# Designing a minibinder against a DinB-like domain-containing protein

The target is a DinB-like domain-containing protein from Actinomycetes.

Target sequence: MASHDPVTSDLLQTFEEVRSRTFARLEGLTDAEYQWQPVADCMTVRPTEDGVFRADARLPDSGASGRSSGSTSPTPVTTIAWRMWHIGSDCLRDYLGFFDKVPDLGDRYAWPGTADLGILAMEEDWARFATRVEALGDARLLAPMGEHAEAQGYAEASYLALVLHALDEVAHHGGEIGLMRDLYLRQGGRA

Starting minibinder sequence: SGEKRERLKAILKLERLVVGLNDAIAKLRQIIEENGGKYAEELEKMIKILEEIIEILDEMIEALK

Co-folded model of the target and the binder:
Amino acid sequence: MASHDPVTSDLLQTFEEVRSRTFARLEGLTDAEYQWQPVADCMTVRPTEDGVFRADARLPDSGASGRSSGSTSPTPVTTIAWRMWHIGSDCLRDYLGFFDKVPDLGDRYAWPGTADLGILAMEEDWARFATRVEALGDARLLAPMGEHAEAQGYAEASYLALVLHALDEVAHHGGEIGLMRDLYLRQGGRA
Amino acid sequence: SGEKRERLKAILKLERLVVGLNDAIAKLRQIIEENGGKYAEELEKMIKILEEIIEILDEMIEALK
Repeated sequence: MASHDPVTSDLLQTFEEVRSRTFARLEGLTDAEYQWQPVADCMTVRPTEDGVFRADARLPDSGASGRSSGSTSPTPVTTIAWRMWHIGSDCLRDYLGFFDKVPDLGDRYAWPGTADLGILAMEEDWARFATRVEALGDARLLAPMGEHAEAQGYAEASYLALVLHALDEVAHHGGEIGLMRDLYLRQGGRA
Repeated sequence: SGEKRERLKAILKLERLVVGLNDAIAKLRQIIEENGGKYAEELEKMIKILEEIIEILDEMIEALK
């Protein structure tokens, strides 16, 4: 099985290593840690007027490319809750849109307001994405995404490029979550 | 525990249903607005039913917490 799709297998193995480290760092996460704002005016997950918790939206100019659009003010700091939403819904669930036969993904900004539900939500997004990658196999992985990515300008990019981008996102932001939790616990003095 | 995890899974499913119903309500209100209030009476009755379902789901979520 693995010998038939060695690239897919290696990618999934690395994905699982990142997943394992990330979720190990989330063990025992409290709601206080989840919502901790180390500085004023953080982006977080908060209730909106209909009572649904939603991640604060990045403005297209302020963070879409991650570059120069916010030259008059620094990029906002984000909470652990926001980072978990970003990994789960904003990346892994959103990227499901590049695959065939994807159900309606719903309101991508909706995200749990509590740590333990946030962990479950992120686990589900991770599992769905990994399942779709496994189902591709090497041949489809190396092929262009085509029509599914045309609106975003990525029709010529391979599924491999998408999966490598996803891996970069989850490893990067997973590491940030771990660091933020280390800082919180050192400052709070409570385990 | 396995019981706590199953309870959390149930809460998450219910929260996602609430999100979906709020999205449906928003789409119905947009249809009313885009059609100048044509069909508003029927669509507003549907919205009211969906809002009542959301209230029940919120009560179930609170009971599971």

All structures and binding effects here are computational predictions, and none was measured experimentally.

## Along the binder's first helix

What does N22D do to the starting design, in which the binder's Asn22 rests against the target's Asp50? Computed binding goes down sharply, and no reliable pose emerges. Aspartate is about the size of asparagine but negatively charged, so repulsion from Asp50 is a likely cause. The starting design remains the parent sequence, which changes only when a design improves on it.

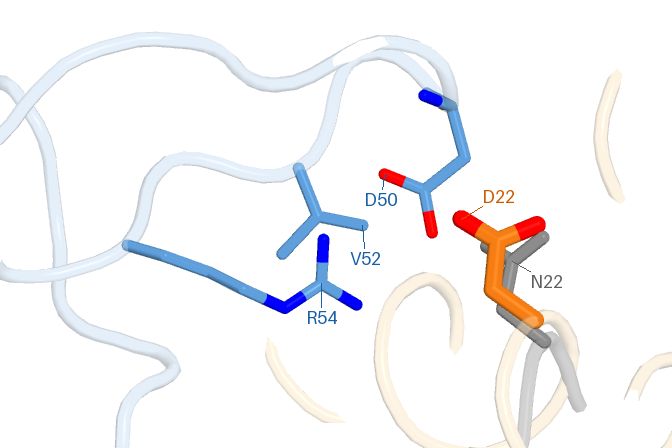
N22D overlaid on the parent's pose near Asp50, Val52 and Arg54, with the old side chain gray, the new one orange and target residues blue. Throughout, dashed lines are the polar contacts of just the one model drawn; only those that persist from model to model count as bonds in the text.

The binder's Arg5 forms a salt bridge with the target's Glu123, so how does R5K fare? It is a poorer predicted binder, and its placement is uncertain. Lysine keeps the charge, but may lack the reach or the paired hydrogen bonds that arginine can offer a carboxylate.

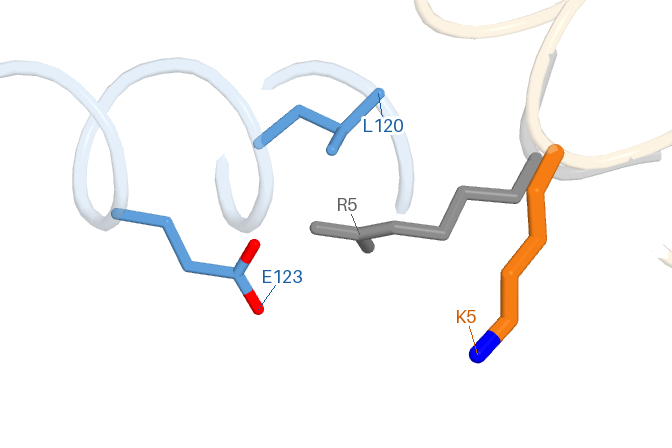
R5K overlaid on the parent's pose near the target's Leu120 and Glu123.

What follows from V19Y, where the binder's valine sits against the target's Val52, Asp107 and Ala110? Computed binding goes down steeply, with no dependable model of the complex. A tyrosine ring is probably too bulky for the space between this strand and loop.

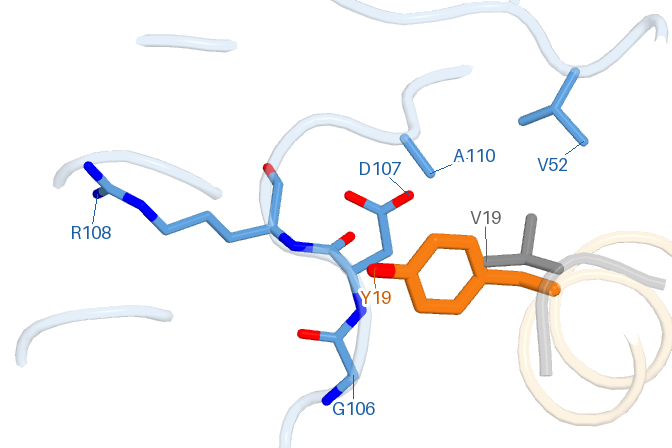
V19Y overlaid on the parent's pose among the target's Val52, Asp107 and Ala110.

The binder's Glu15 only grazes the target's Pro112 and Leu117, so what is the effect of E15I? The design is a poorer predicted binder and has no well-defined pose. A greasy side chain might seem to suit these neighbours, but hydrophobicity alone is apparently not enough.

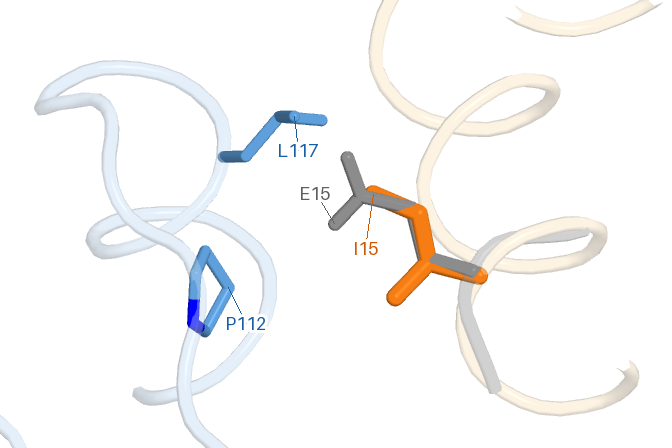
E15I overlaid on the parent's pose beside the target's Pro112 and Leu117.

How does R5Y/N22D perform, replacing the binder residues that meet the target's Glu123 and Asp50? It is a much poorer predicted binder, with no trustworthy placement. Tyrosine cannot form a salt bridge, but N22D already causes a large drop by itself, so the cost of Tyr5 is unknown.

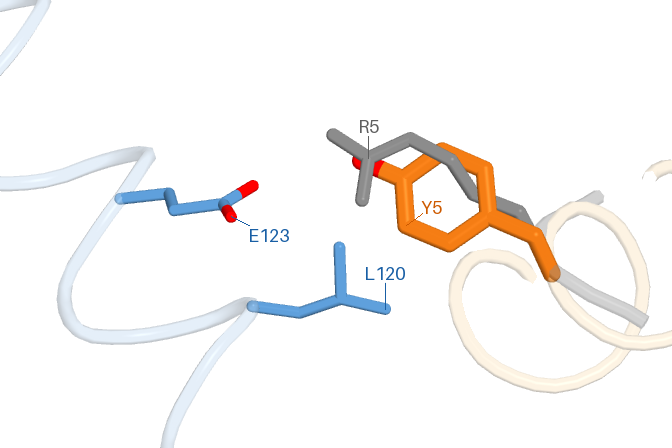
R5Y from this pair, overlaid on the parent's pose near the target's Leu120 and Glu123.

What about E15I/V19E, which alters both the light touch on the target's Pro112 and Leu117 and the packing against its Val52, Asp107 and Ala110? Computed binding goes down a long way, and the pose is unresolved. The drop exceeds that of E15I alone, suggesting that Glu19 adds harm, perhaps by placing a negative charge beside Asp107.

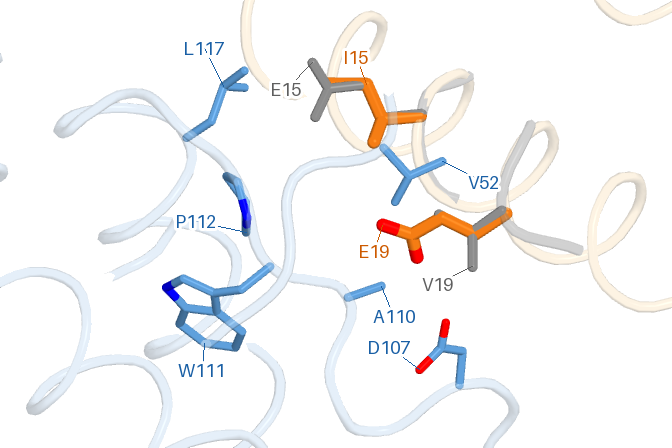
E15I/V19E overlaid on the parent's pose near the target's Val52, Asp107, Ala110 and Pro112.

## The middle of the helix and its neighbours

The binder's Arg16 makes a salt bridge with the target's Glu124 while lying close to its Arg93 and Arg128, so what does R16Y bring? Computed binding goes up, and this design becomes the parent sequence. Tyr16 only brushes the target's Arg93, Ala121 and Glu124, while a salt bridge appears between the binder's Lys27 and the target's Asp104. Relief from repulsion between positive charges plausibly outweighs the lost bridge to Glu124.

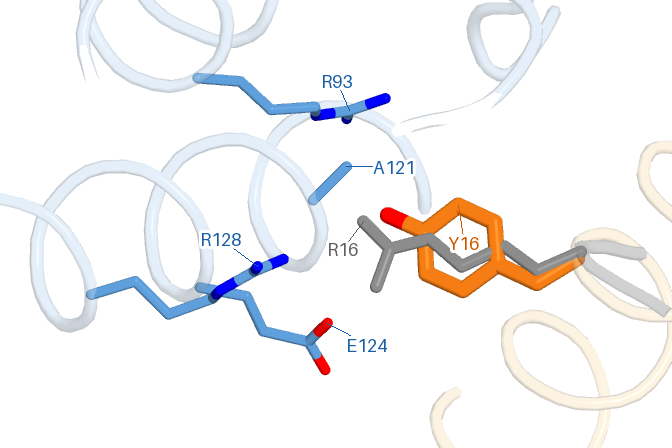
R16Y among the target's Arg93, Ala121, Glu124 and Arg128.

What happens with E15F/N22F, given that the binder's Glu15 skims the target's Pro112 and Leu117 and its Asn22 lies against Asp50? The result is a better predicted binder, and both substitutions pass into the parent sequence. Phe15 nestles against the target's Val52, Ala110, Trp111 and Pro112, Phe22 meets Asp50 and Val52, and Tyr16 now leans on Arg93. Added nonpolar packing probably helps, though this design alone cannot apportion the credit.

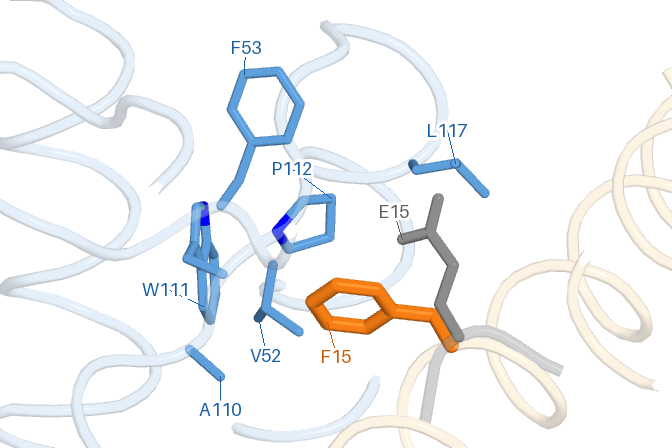
E15F from this pair, beside the target's Val52, Ala110, Trp111 and Pro112.

How does L12M turn out, where the binder's leucine lies against the target's Leu120 and Ala121? Computed binding goes down. Met12 keeps both contacts and also reaches the target's Glu124, so the contacts do not explain the loss. Its more flexible side chain may cost more to hold in place.

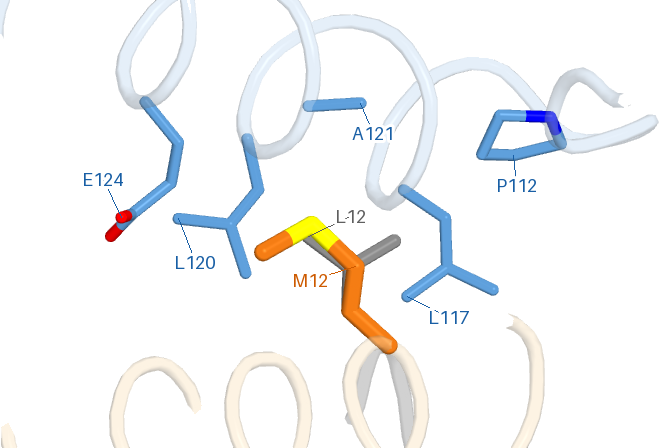
L12M facing the target's Leu120, Ala121 and Glu124.

## The helix's N-terminal end and centre

In the parent sequence, the binder's Lys4 forms a salt bridge with the target's Asp116, so what comes of K4T? This is a far poorer predicted binder that cannot be placed with confidence. Threonine is too short and lacks the charge to keep the bridge, and its branching next to the backbone may also weaken the helix.

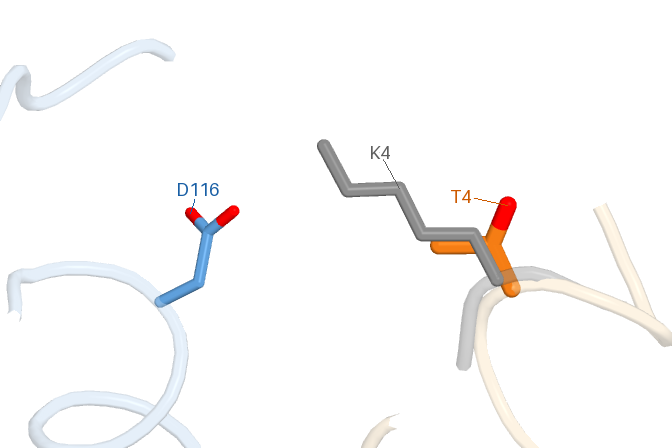
K4T overlaid on the parent's pose beside the target's Asp116.

What does F15M do at the patch formed by the target's Val52, Ala110, Trp111 and Pro112, all touched by the binder's phenylalanine? Computed binding goes down sharply. Met15 retains only the contact with Pro112, which suggests that a slender chain cannot cover this patch as a broad, flat ring does.

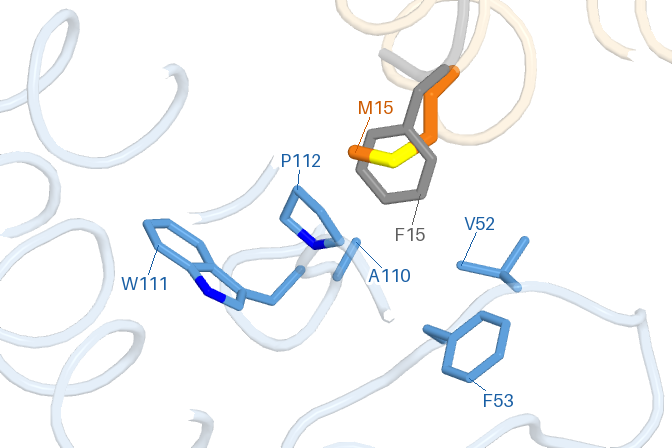
F15M near the target's Val52, Ala110, Trp111 and Pro112.

How does R5Q/L8S compare, when the binder's Arg5 pairs with the target's Glu123 and its Leu8 rests on Asp116 and Leu117? It is a poorer predicted binder. Gln5 finds no lasting partner, and Ser8 makes only glancing contact with the target's Leu117 and Leu120. The lost salt bridge, the lost hydrophobic packing or both could be responsible.

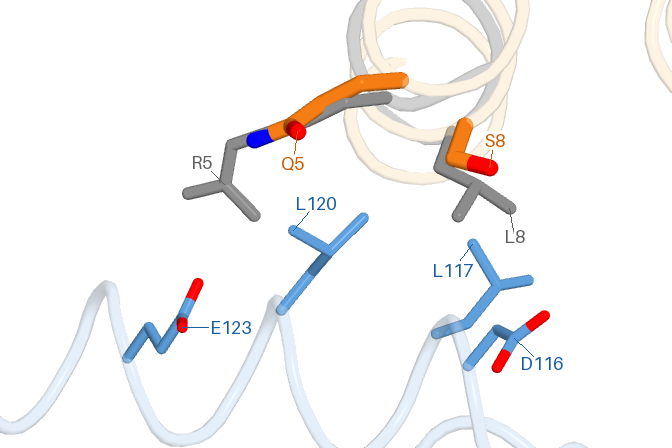
R5Q/L8S opposite the target's Asp116, Leu117, Leu120 and Glu123.

The binder's Lys9 lies along the target's Leu120, and its Tyr16 both rests on and hydrogen-bonds to Arg93, so what is the result of K9S/Y16V? Computed binding goes down steeply, leaving no convincing pose. Both replacements are shorter, and valine has no hydroxyl, so both sets of contacts are probably lost. Their separate costs are unknown.

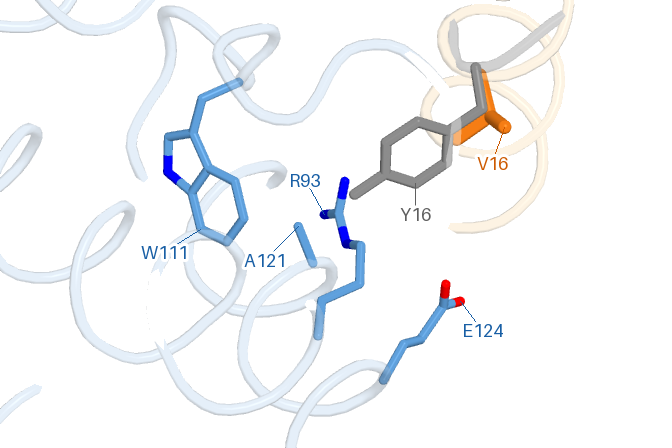
Y16V from this pair, overlaid on the parent's pose near the target's Arg93, Ala121 and Glu124.

## Across the target's helix, strand and loops

What does L12I/F22H yield, with the binder's Leu12 against the target's Leu120 and Ala121 and its Phe22 against Asp50 and Val52? The design is a poorer predicted binder. Ile12 keeps its partners and adds the target's Leu117, while His22 touches the same residues as phenylalanine. These contacts offer no explanation, and neither substitution can be singled out.

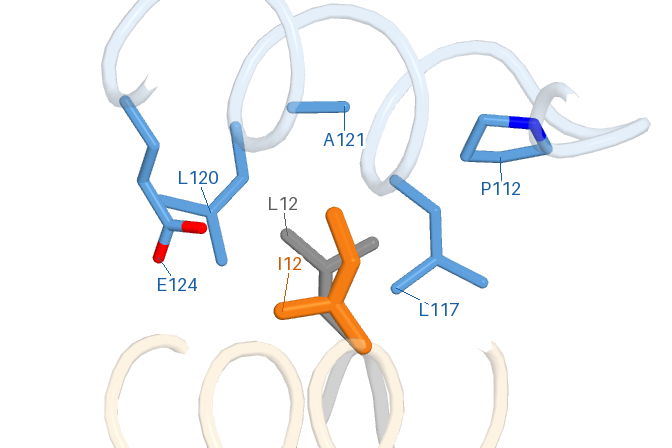
L12I from this pair, facing the target's Leu117, Leu120 and Ala121.

What happens when F22N restores the binder's original asparagine in place of the ring touching the target's Asp50 and Val52? Computed binding goes up, making this the parent sequence. Asn22 touches only Asp50. The binder's Val19 gains contacts with the target's Gly106 and Asp107, Tyr16 moves its packing from Arg93 to Leu105, and the bridge from Lys27 to Asp104 disappears. The smaller residue may let the helix settle against this loop. Since the design differs from the R16Y design only by E15F, it also shows that Phe15 improves predicted binding without Phe22.

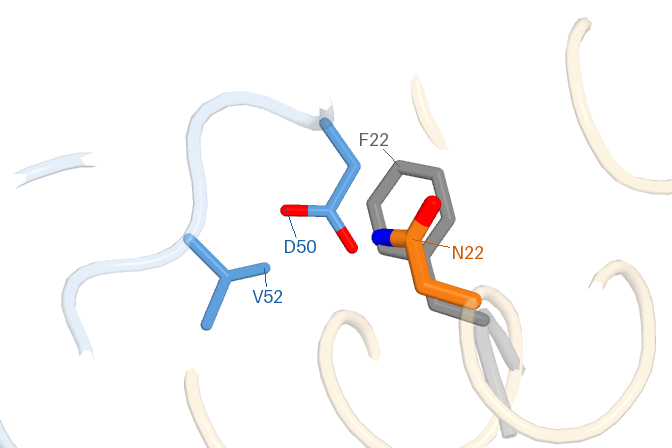
F22N beside the target's Asp50 and Val52.

How does K9W/D23Q fare, given that the binder's Lys9 lies on the target's Leu120 and its Asp23 hydrogen-bonds to the backbone of Asp107, close to that residue's negative charge? It is a poorer predicted binder. Trp9 touches the target's Leu120 and Glu124, and Gln23 keeps the hydrogen bond while packing against Gly106 and Asp107. However, the binder's Tyr16 shifts from Leu105 back to Arg93, and its Val19 loses Gly106. That rearrangement may outweigh the new contacts and the removal of a repulsive charge, and either substitution could cause it.

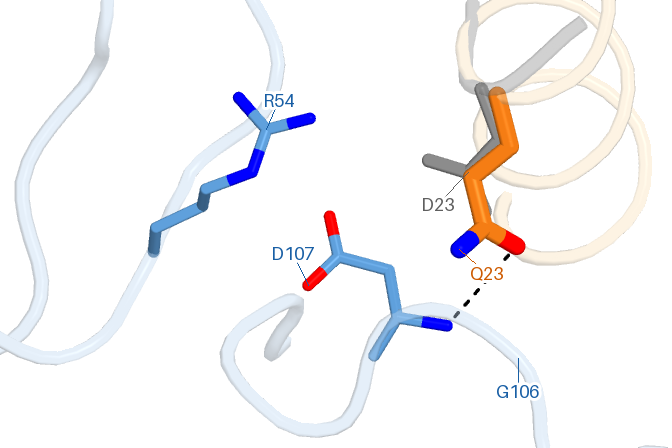
D23Q from this pair, near the target's Arg54, Gly106 and Asp107.

What is the effect of L12A/Y16R, where the binder's Leu12 meets the target's Leu120 and Ala121, and its Tyr16 rests on Leu105 and hydrogen-bonds to Arg93? Computed binding goes down a long way, and no clear pose is found. Alanine probably leaves a gap, while arginine returns a positive charge to the neighbourhood of Arg93. The earlier gain from R16Y suggests that the reversal contributes, but its share is uncertain.

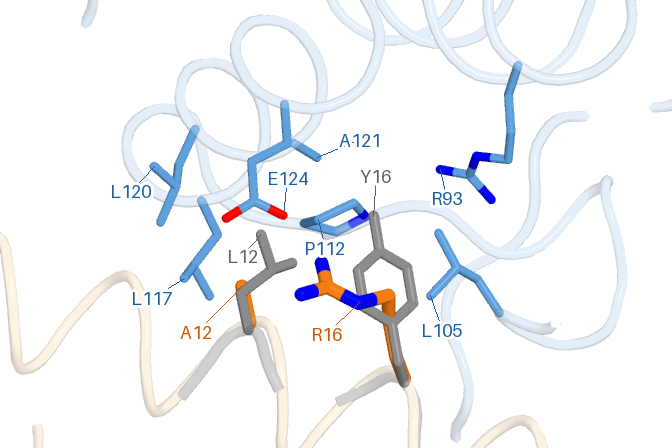
L12A/Y16R overlaid on the parent's pose near the target's Arg93, Leu105, Leu120 and Ala121.

What does F15V do, replacing the binder's ring against the target's Val52, Ala110, Trp111 and Pro112? The design is a much poorer predicted binder, and its position on the target is uncertain. Valine is probably too small to span the patch, in keeping with the poor showing of isoleucine and methionine here.

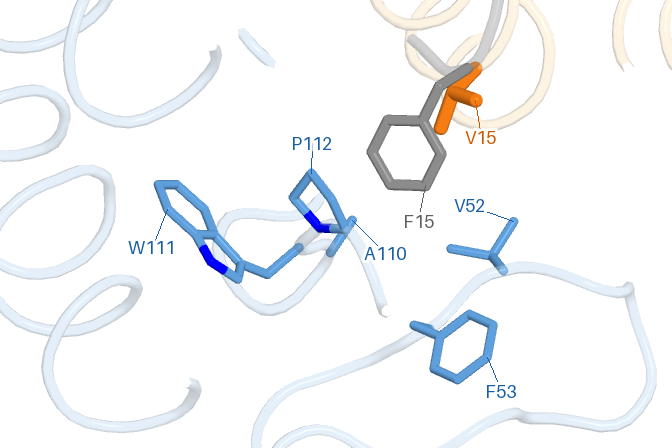
F15V overlaid on the parent's pose near the target's Val52, Ala110, Trp111 and Pro112.

## The interface as a whole

The best design is the one produced by F22N, which differs from the start by E15F/R16Y. It is a far better predicted binder than the starting design, and its interface is modelled with confidence.

Final sequence: SGEKRERLKAILKLFYLVVGLNDAIAKLRQIIEENGGKYAEELEKMIKILEEIIEILDEMIEALK

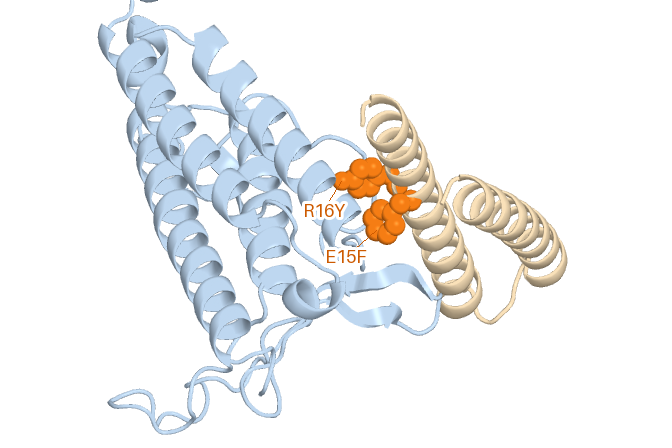
The whole final complex, with the target pale blue, the binder pale orange and the side chains that differ from the start as orange spheres.

The predictions favor a binder helix with two aromatic residues at the centre of its contact face. Position 15 does best with phenylalanine, covering the target's Val52, Ala110, Trp111 and Pro112, and aliphatic side chains fall short. Position 16 does best with tyrosine, which hydrogen-bonds to the target's Arg93 and rests on Leu105 without bringing another positive charge.

Toward the binder's N-terminus, the predictions favor keeping Leu8, Lys9, Ile11 and Leu12 against the target's helical surface around Leu117, Leu120 and Ala121, although Ile11 is never varied and positions 8 and 9 change only alongside other substitutions. They also favor Arg5 opposite the target's Glu123, and lysine over threonine at position 4.

Farther along the binder, they favor compact Val19 against the target's loop and neutral Asn22 beside its Asp50, with Asp23 hydrogen-bonding to the backbone of Asp107. Bulky rings and negative charges are best avoided at positions 19 and 22. Extra contacts alone are a poor guide, since several designs gain them while computed binding goes down.